The starting design is a nanobody, a small single-domain antibody, set against a bacterial DUF86 domain-containing protein. Residues are numbered sequentially along each chain as shown.

Target sequence: MAEHHLTLLLEMLGLLERYRRTISRADMDTDREAWLKVKAALEVSAQCAIDLAMELVARRRLGSPQTYRETFGMLARAGILEAGLARELEGWAGLRNVLVHLYTTLDLDRVHAALGETAALRSFHALAARELLHHRP

Starting nanobody sequence: QVQLVESGGGLVQPGGSLRLSCAASRSISDVIYAGWYRQAPGKERESVASHYIPDHTYYADSVKGRFTISRDNAKNTVYLQMNSLKPEDTAVYYCTTFSLADSRFSWGQGTQVTVSS

A model of the two together, with the target as the first chain:
């Protein structure tokens, strides 16, 4: 349900900002727990964005996406997302795909940098909240 | 649980300004999201302004350039500066926050803003 995913994405945005301030790039090499925190928070953040996008597609009756990445493109073609924001969110879907595969070699510089590159997730949360929550209960 | 109390509403002429305050019952240092919503009689509640940590803001198109959300952690207060007010801004304004520690939204009781000649 939309409210759950909106709440979880906010939690993850809070954790991403905390980890940006408290977990150094060097910690990623030497502290397995720190690495797992960053990986999990990024992965869950991206998944929440994908799930919200799928809810928007369903609510607007835009069709059936074949991939997570395609979901954001559908929203852009429908005028719900600006094209630039959609491209950034497609990048988050790509990052999520890399993060979920345990045997994939990870570029830790890129993974750590993602902690500071969350503006698209914030923009999308604001949009999704407006589009999916019309009334205060 | 955080309790929120809005103040600063009232009657103002078109073109005037008001500053709304949202006082929190405890520290807002762990608040990752704050927002202002409004609801006019007979209309749906709508988002007006949003603030995400560390300092990213978003506004409804109808208020962009006229309203500014801000927060002062030392005073445990979230603000909405409203300039160039129009009759269509007439509504009850509600403050909301989302705290990472609580993982939930808190809402105020609202403050009335009336813009009328």
């Amino acid at each position: 349900m939309a409210e759950h995913h909106l709440t979880l994405l906010l939690e993850m945005l809070g954790l991403l900002e905390r980890y940006r301030r408290t977990i150094s790039r060097a910690d990623m090499d030497t502290d397995r727990e720190a690495w797992l925190k960053v990986k999990a928070a990024l992965e869950v953040s991206a998944q929440c964005a994908i799930d919200l996008a799928m809810e928007l597609v369903a609510r607007r009756r835009l069709g059936s996406p074949q991939t997570y990445r395609e979901t954001f493109g559908m929203l852009a073609r429908a005028g719900i997302l600006e094209a630039g924001l959609a491209r950034e969110l497609e990048g988050w879907a790509g990052l999520r795909n890399v993060l979920v595969h345990l045997y994939t070699t990870l570029d830790l510089d890129r993974v750590h940098a993602a902690l500071g590159e969350t503006a698209a997730l914030r923009s999308f949360h604001a949009l999704a909240a407006r589009e999916l929550l019309h009334h205060r209960p | 649980q955080v309790q929120l109390v809005e103040s600063g509403g009232g009657l103002v002429q078109p073109g005037g300004s008001l500053r709304l305050s949202c006082a929190a019952s405890r520290s807002i240092s762990d608040v990752i999201y704050a927002g202002w919503y409004r609801q006019a009689p007979g209309k749906e509640r709508e988002s007006v302004a949003s603030h995400y940590i560390p300092d990213h803001t978003y506004y409804a198109d109808s208020v962009k350039g006229r309203f500014t959300i801000s927060r002062d952690n030392a005073k445990n207060t979230v603000y909405l500066q409203m300039n160039s007010l129009k009759p269509e801004d007439t509504a009850v304004y509600y403050c909301t926050t989302f705290s990472l520690a609580d993982s939930r939204f808190s809402w105020g009781q609202g403050t009335q803003v009336t813009v009328s000649s």

The binder sits across two helical stretches of the target and reaches a loop near its end. From CDR1, Ile32 and Tyr33 rest on target Leu10, and Ile32 also meets Gly14. From CDR2, Tyr52 covers Leu10, Arg122, His125 and Ala126, with hydrogen bonds to His125 and to the backbone of Ala126. Nearby, Ile53 and Pro54 lie against Glu17, His56 against Arg122, and Tyr58 against Arg122, Ser123 and Ala126. From CDR3, Phe98, Leu100 and Phe105 add nonpolar contacts around Leu10, while Ser103 hydrogen-bonds to Glu11. Framework residues Glu44 and Arg45 touch His135 in the loop.

The structures are models, and every shift in binding described here is a computed prediction, not a measurement. Each mutant is compared with the reference, the best design so far.

What does the first mutant do, with threonine in place of Tyr52 and tyrosine in place of Leu100? Tyr52 makes the contacts and hydrogen bonds described above; Leu100 touches target Glu11 and Gly14.

Result: It ranks far worse, and the reference stands. The mutant has no reliable modelled placement, so its new contacts can't be read. Threonine is much smaller than tyrosine and has no ring, which may leave the Tyr52 site poorly filled.

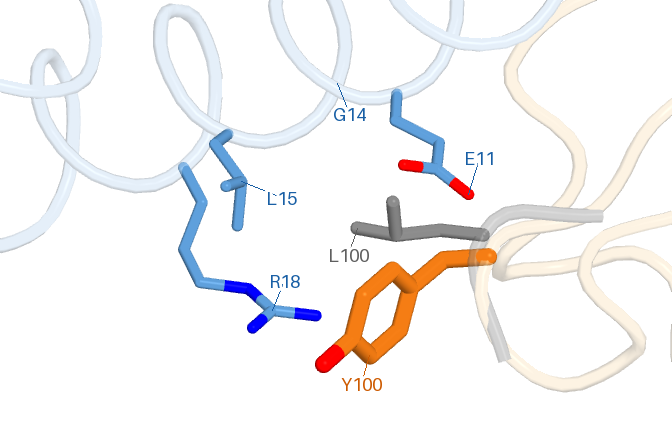
Tyrosine in place of Leu100, laid onto the earlier design's pose near target Glu11, Gly14, Leu15 and Arg18; the old side chain is gray, the new one orange and the target blue. Each close-up shows one of several predicted models, with close polar atoms joined by dashes; the description keeps to bonds found in a majority of the models.

What if arginine replaces Ile32, glutamine replaces Tyr58 and methionine replaces Phe105? Ile32 meets Leu10 and Gly14, and Phe105 meets Leu10. Tyr58 covers Arg122, Ser123 and Ala126, with hydrogen bonds to Ser123's side chain and backbone.

Result: The mutant is predicted to destabilize the complex by a large margin, so none of the three mutations is kept. No trustworthy interface emerges from the model. One likely problem is arginine's charge at a spot where isoleucine met nonpolar Leu10.

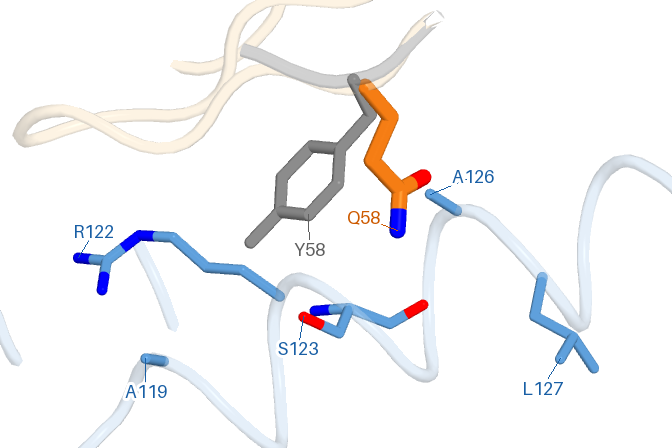
Glutamine in place of Tyr58, laid onto the earlier design's pose, with target Ala119, Arg122, Ser123, Ala126 and Leu127.

How does the complex respond to valine in place of Ile32 and isoleucine in place of Phe98? Ile32 rests on Leu10 and Gly14; Phe98 spans Thr7, Leu10 and Glu11.

Result: This one ranks worse, and the reference is unchanged. The model doesn't settle on an interface. Isoleucine lacks phenylalanine's ring and may cover less of the target, though the two mutations can't be separated.

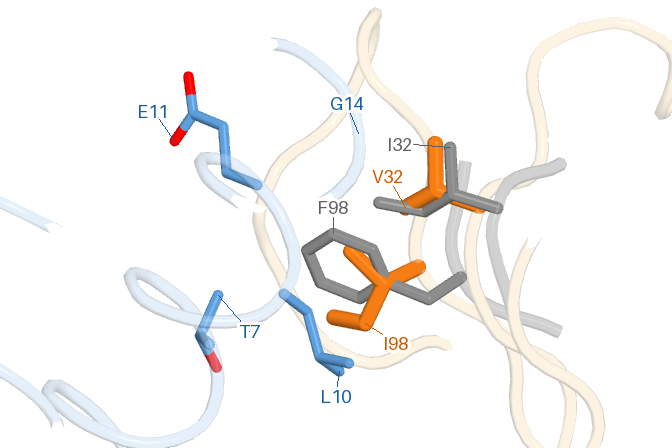
Isoleucine in place of Phe98 and valine in place of Ile32, with target Thr7, Leu10, Glu11 and Gly14.

Can glutamate stand in for Tyr58 while threonine stands in for Phe98? Tyr58 touches Arg122, Ser123 and Ala126 and hydrogen-bonds to Ser123; Phe98 covers Thr7, Leu10 and Glu11.

Result: The mutant ranks about level with the reference, which is retained. Glu58 still hydrogen-bonds to Ser123 and touches Ala126, but loses Arg122. Thr98 keeps only Leu10, as might be expected of a smaller side chain.

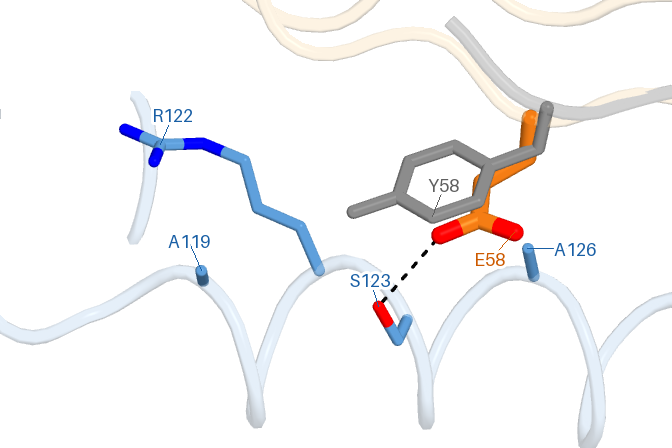
Glutamate in place of Tyr58, with target Ala119, Arg122, Ser123 and Ala126.

What follows from leucine in place of Tyr33, lysine in place of Ile53 and glutamine in place of His56? Tyr33 lies on Leu10, Ile53 on Glu17 and His56 on Arg122.

Result: Predicted binding is far weaker, and the reference stays put. The modelled placement is too uncertain to give contacts. Lysine could in principle pair with the negative Glu17, so simple charge matching doesn't explain this outcome.

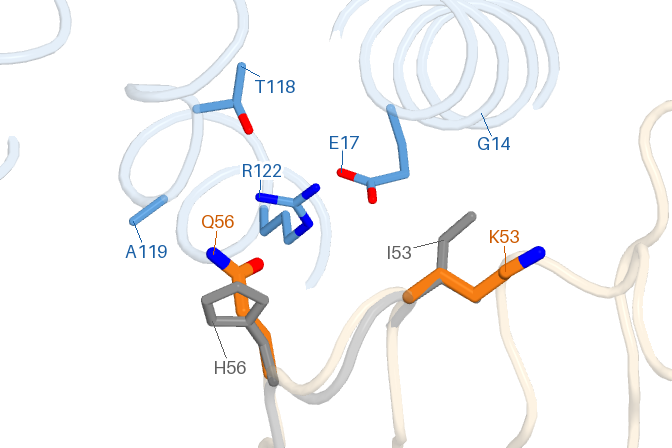
Glutamine in place of His56 and lysine in place of Ile53, laid onto the earlier design's pose, with target Gly14, Glu17, Thr118, Ala119 and Arg122.

And phenylalanine in place of His56, together with aspartate in place of Tyr58? His56 touches Arg122, while Tyr58 meets Arg122, Ser123 and Ala126 and hydrogen-bonds to Ser123.

Result: The pair is predicted to stabilize the complex strongly, and both mutations enter the reference. Phe56 covers Arg122 and Ser123. Asp58 keeps Ala126 and forms a salt bridge with Arg130, while the binder's unchanged Asp55 gains one with Arg122. Opposite charges probably help here, but the pair shares the credit.

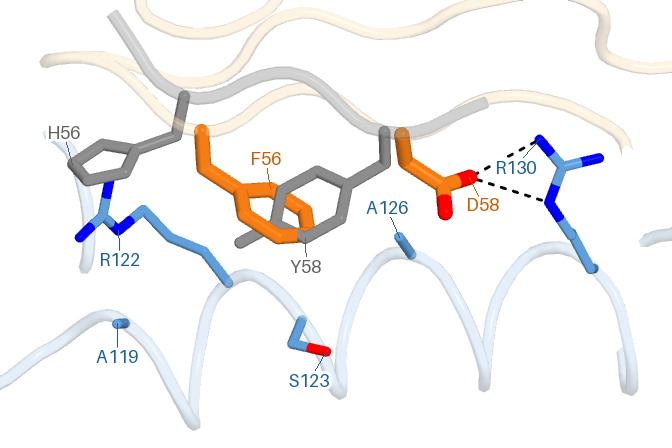
Aspartate in place of Tyr58 and phenylalanine in place of His56, with target Ala119, Arg122, Ser123, Ala126 and Arg130.

What does tyrosine do in place of both Pro54 and Phe98? Pro54 rests on Glu17, and Phe98 on Thr7, Leu10 and Glu11.

Result: The mutant ranks far worse, leaving the reference as it was. Its contacts can't be assigned with confidence. Tyrosine is bulkier than proline and more polar than phenylalanine, and either difference may matter.

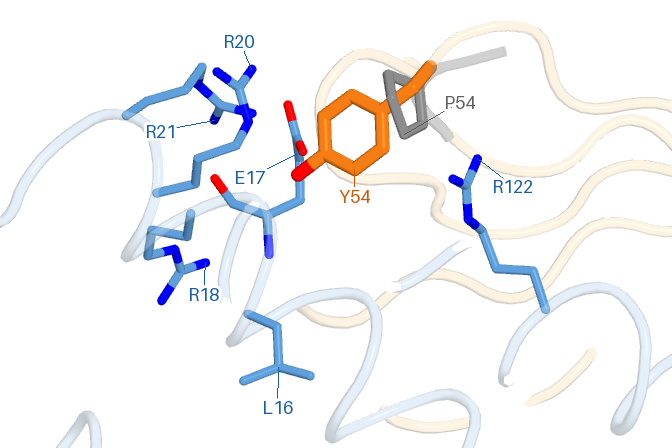
Tyrosine in place of Pro54, laid onto the earlier design's pose, with target Leu16, Glu17, Arg18, Arg20, Arg21 and Arg122.

Does phenylalanine serve in place of Tyr33, Tyr59 and Leu100 at once? Tyr33 touches Leu10, Tyr59 only grazes Arg130, and Leu100 now meets Glu11, Gly14 and Leu15.

Result: A large predicted loss of binding follows, and no mutation is carried forward. Phe33 still touches Leu10 and Phe59 still grazes Arg130, but Phe100 keeps only Leu15. The larger ring may suit the Leu100 site less well.

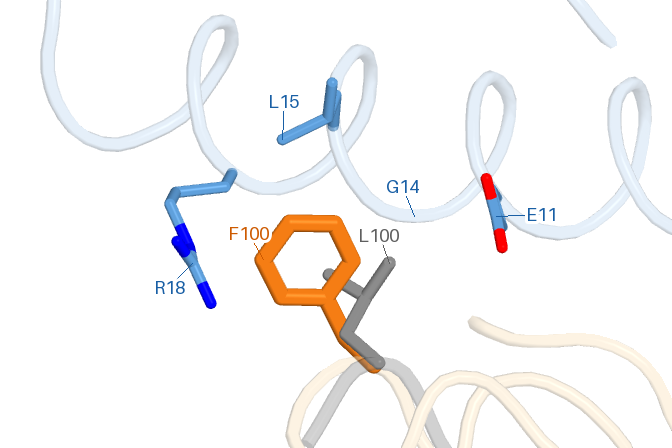
Phenylalanine in place of Leu100, with target Glu11, Gly14, Leu15 and Arg18.

What about glutamine in place of Ile32, tryptophan in place of Tyr52 and tyrosine in place of Phe56? Ile32 meets Leu10 and Gly14, and Phe56 meets Arg122 and Ser123. Tyr52 retains its broad contact and its hydrogen bonds to His125 and the backbone of Ala126.

Result: The mutant is predicted to destabilize the complex greatly; the reference holds. No dependable contacts are available. Tryptophan is larger than tyrosine and lacks its hydroxyl, a possible handicap at position 52.

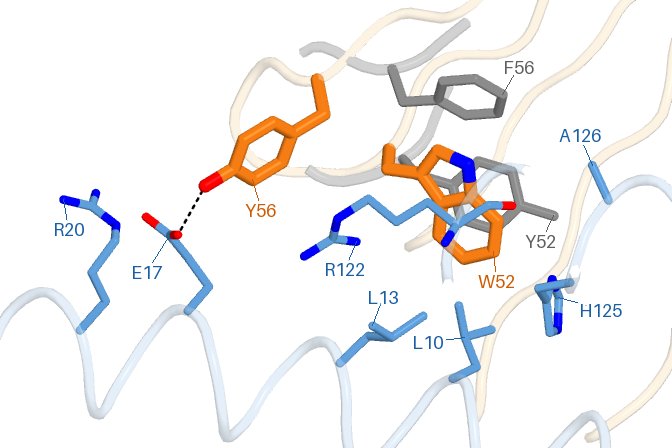
Tryptophan in place of Tyr52 and tyrosine in place of Phe56, with target Leu10, Leu13, Glu17, Arg20, Arg122, His125 and Ala126.

How does glycine fare in place of Phe56, with phenylalanine in place of Leu100? Phe56 covers Arg122 and Ser123; Leu100 touches Glu11, Gly14 and Leu15.

Result: Far worse in rank, so the reference is not replaced. Gly56 only skims Arg122, as expected of a residue with no side chain to offer. Phe100 keeps Leu15 and picks up Arg18, but loses Glu11 and Gly14.

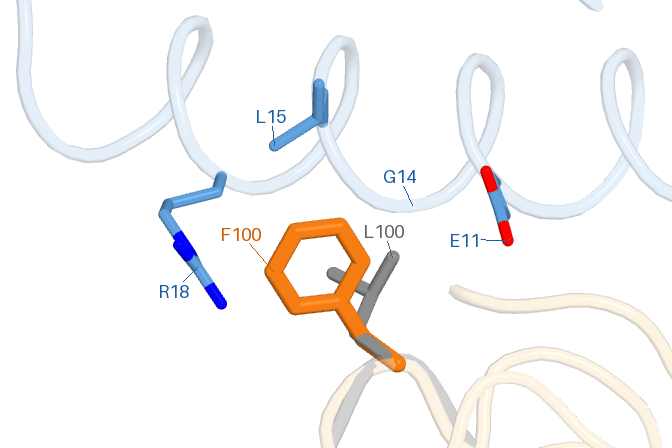
Phenylalanine in place of Leu100, with target Glu11, Gly14, Leu15 and Arg18.

What happens with valine in place of Tyr33 and tryptophan in place of Tyr52? Tyr33 rests on Leu10; Tyr52 covers Leu10, Arg122, His125 and Ala126 and makes its two hydrogen bonds.

Result: The mutant ranks far worse, and both tyrosines stay in the reference. The model offers no clear binding arrangement. Valine is smaller than tyrosine and may reach Leu10 less well, but the tryptophan could equally be responsible.

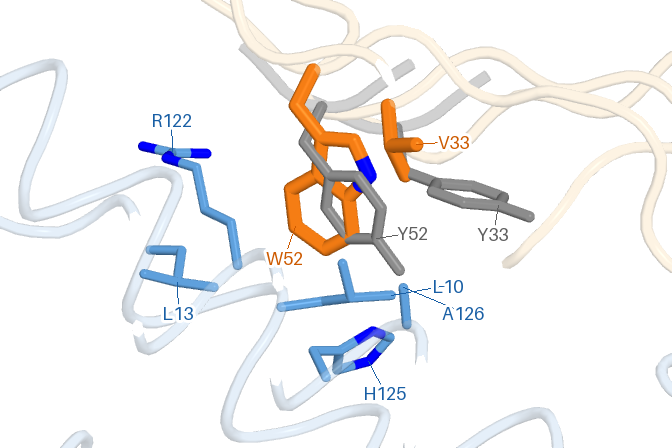
Tryptophan in place of Tyr52 and valine in place of Tyr33, with target Leu10, Leu13, Arg122, His125 and Ala126.

Would methionine in place of Phe56 and arginine in place of Phe105 suit the site? Phe56 touches Arg122 and Ser123, and Phe105 touches Leu10 and Pro137.

Result: Predicted binding drops sharply, and the reference remains. The new contacts are too uncertain to describe. Arginine puts a charge where phenylalanine met two nonpolar residues, a plausible penalty.

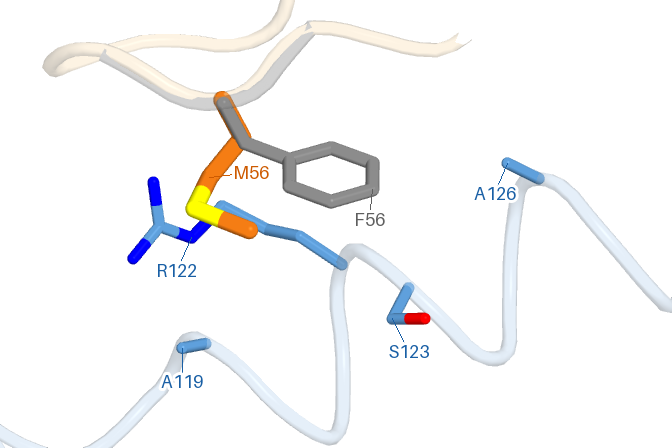
Methionine in place of Phe56, laid onto the earlier design's pose, with target Ala119, Arg122, Ser123 and Ala126.

What does leucine do in place of both Phe56 and Phe105? Phe56 covers Arg122 and Ser123; Phe105 covers Leu10 and Pro137.

Result: The mutant ranks better, and both leucines join the reference. Leu56 keeps Arg122 and Ser123, while Leu105 only brushes Leu10. Glu44 gains His134, but Ile32 loses Leu10, Leu100 loses Leu15, and Ser103 loses its hydrogen bond to Glu11. These contacts don't explain the gain.

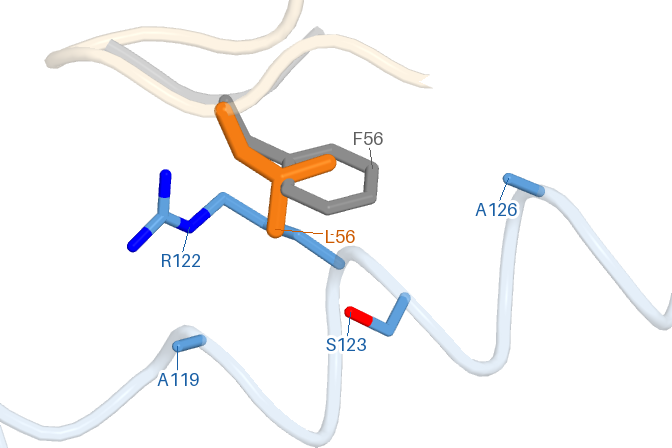
Leucine in place of Phe56, with target Ala119, Arg122, Ser123 and Ala126.

What if methionine replaces Ile32, tyrosine replaces Pro54 and alanine replaces Asp58? Ile32 now rests on Gly14 alone, Pro54 grazes Glu17 and Arg122, and Asp58 touches Ala126 and holds its salt bridge with Arg130.

Result: The mutant is predicted to destabilize the complex strongly and is set aside. Its modelled interface is not dependable. Alanine has no charge to pair with Arg130, which probably contributes.

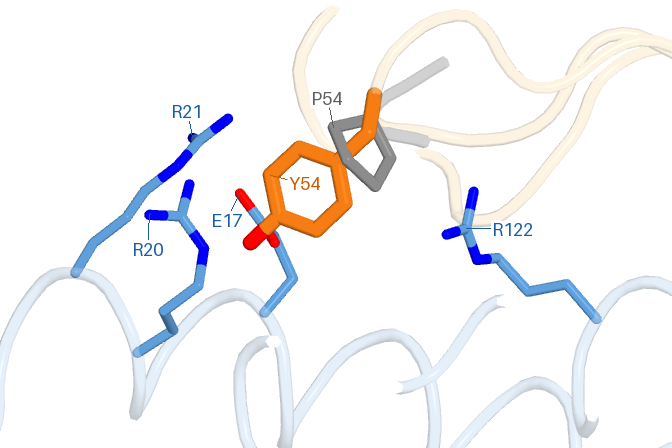
Tyrosine in place of Pro54, laid onto the earlier design's pose, with target Glu17, Arg20, Arg21 and Arg122.

How about tyrosine in place of Asp58, phenylalanine in place of Leu100 and phenylalanine in place of Leu105? Asp58 has Ala126 and the salt bridge with Arg130, Leu100 meets Glu11 and Gly14, and Leu105 brushes Leu10.

Result: It ranks far worse, and the reference persists. No contacts can be read reliably. Tyrosine lacks the negative charge that pairs with Arg130, although the other two mutations may also play a part.

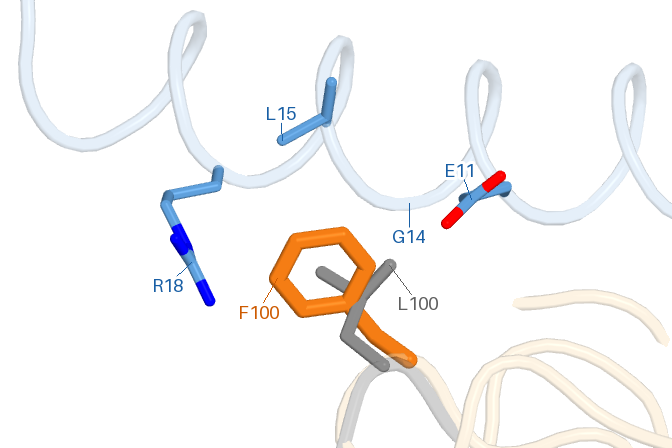
Phenylalanine in place of Leu100, with target Glu11, Gly14, Leu15 and Arg18.

What comes of arginine in place of Leu56, valine in place of Phe98 and alanine in place of Leu100? Leu56 covers Arg122 and Ser123, Phe98 covers Thr7, Leu10 and Glu11, and Leu100 covers Glu11 and Gly14.

Result: A large predicted loss again, with nothing carried forward. The mutant's placement is unclear. Arginine at 56 probably meets repulsion from the target's own Arg122.

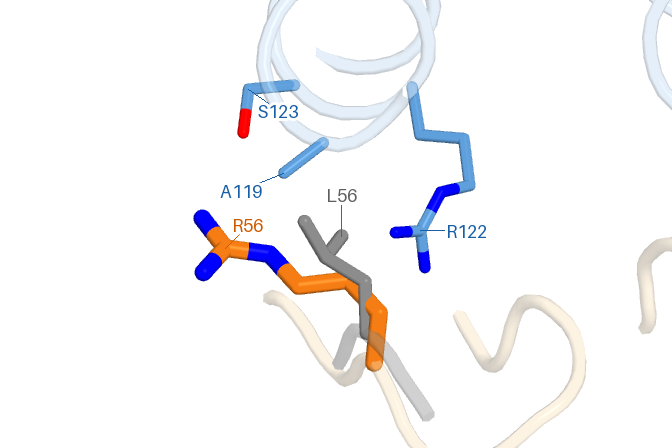
Arginine in place of Leu56, laid onto the earlier design's pose, with target Ala119, Arg122 and Ser123.

What do valine in place of Ile32, threonine in place of Asp102 and phenylalanine in place of Leu105 do together? Ile32 touches Gly14, Asp102 has no steady target contact, and Leu105 barely reaches Leu10.

Result: The mutant ranks better, and all three mutations enter the reference. Val32 meets Leu10, Leu13 and Gly14, and Phe105 covers Leu10 and Pro137. Tyr33 gains Pro137 and Tyr37 gains His135 and Arg136, while Glu44 loses His134. Thr102 still has no steady contact. The added nonpolar contact may help, but the shares can't be divided.

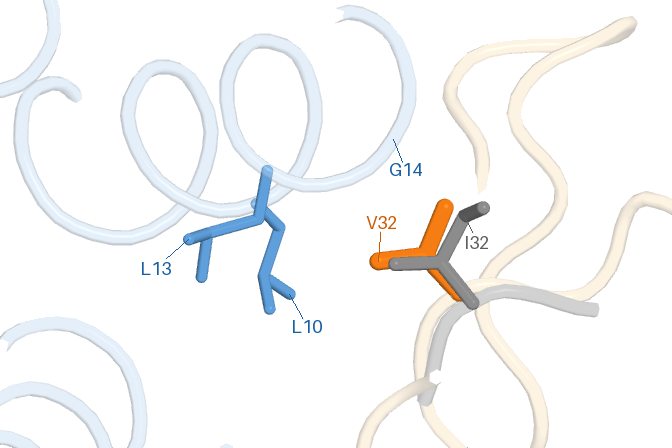
Valine in place of Ile32, with target Leu10, Leu13 and Gly14.

What happens with threonine in place of Ile53 and histidine in place of Tyr59? Ile53 touches Glu17, and its backbone hydrogen-bonds to Arg122; Tyr59 only grazes Arg130.

Result: The mutant ranks far worse, and the reference stands. The binder shifts on the target: Thr53 merely grazes Leu8, and His59 has no steady contact. Val32 loses Leu10, Pro54 loses Glu17 and Trp107 loses Arg136. Threonine is smaller and more polar than isoleucine, which may weaken the anchor.

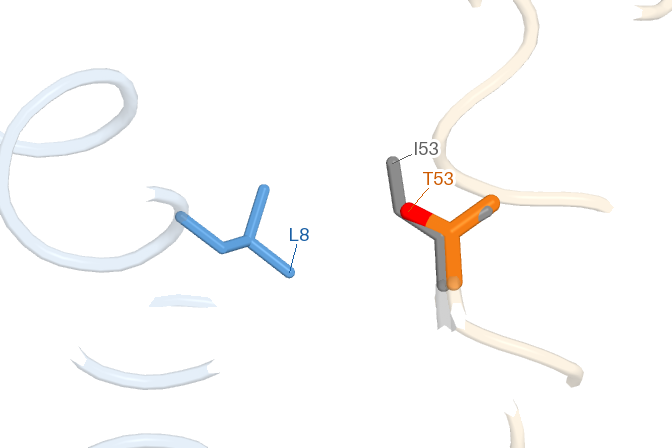
Threonine in place of Ile53, with the old binder laid onto the new pose, near target Leu8.

Which design is best overall? It is the reference carrying Val32, Leu56, Asp58 and Thr102, with Phe105 as at the start. It ranks far better than the starting design, and its modelled interface is confident.

Final nanobody sequence: QVQLVESGGGLVQPGGSLRLSCAASRSISDVVYAGWYRQAPGKERESVASHYIPDLTDYADSVKGRFTISRDNAKNTVYLQMNSLKPEDTAVYYCTTFSLATSRFSWGQGTQVTVSS

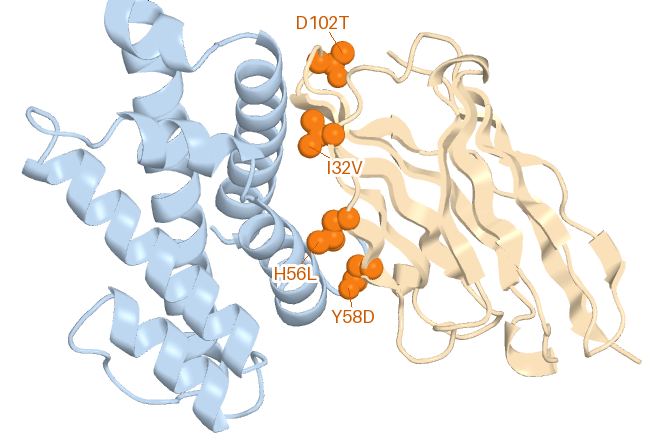
The whole final complex, with the target pale blue, the binder pale orange, and the side chains that differ from the start as orange spheres.

What does this target want from a binder? The predictions favor a nonpolar patch around target Leu10, flanked by polar and charged contacts. No mutation was tested alone, so each lesson is tentative.

At 52, tyrosine is favored for its broad contact and hydrogen bonds; mutants with threonine or tryptophan there rank far worse. At 58, aspartate suits Arg130. Glutamate there only holds level, alongside threonine at 98, and mutants that swap the aspartate for alanine or tyrosine fall far behind. At 56, leucine or phenylalanine looks best beside Arg122 and Ser123, while mutants with glutamine, tyrosine, glycine, methionine or arginine do poorly.

Leucine is the safest choice at 100, since every mutant with phenylalanine, tyrosine or alanine there ranks far worse. At 98, phenylalanine gives the widest contact, and no replacement improves on it. Phenylalanine or leucine can serve at 105, but arginine and methionine appear only in failing mutants. At 32, valine belongs to one worse mutant and one better one, so its value depends on its company; arginine, glutamine and methionine have no success there.

Keeping Tyr33, Ile53 and Pro54 is also the cautious course, as every mutant that changes one ranks far worse. Above all, the predictions advise against placing positive charge beside Arg122 or in the nonpolar patch, and against giving up the negative charge that faces Arg130.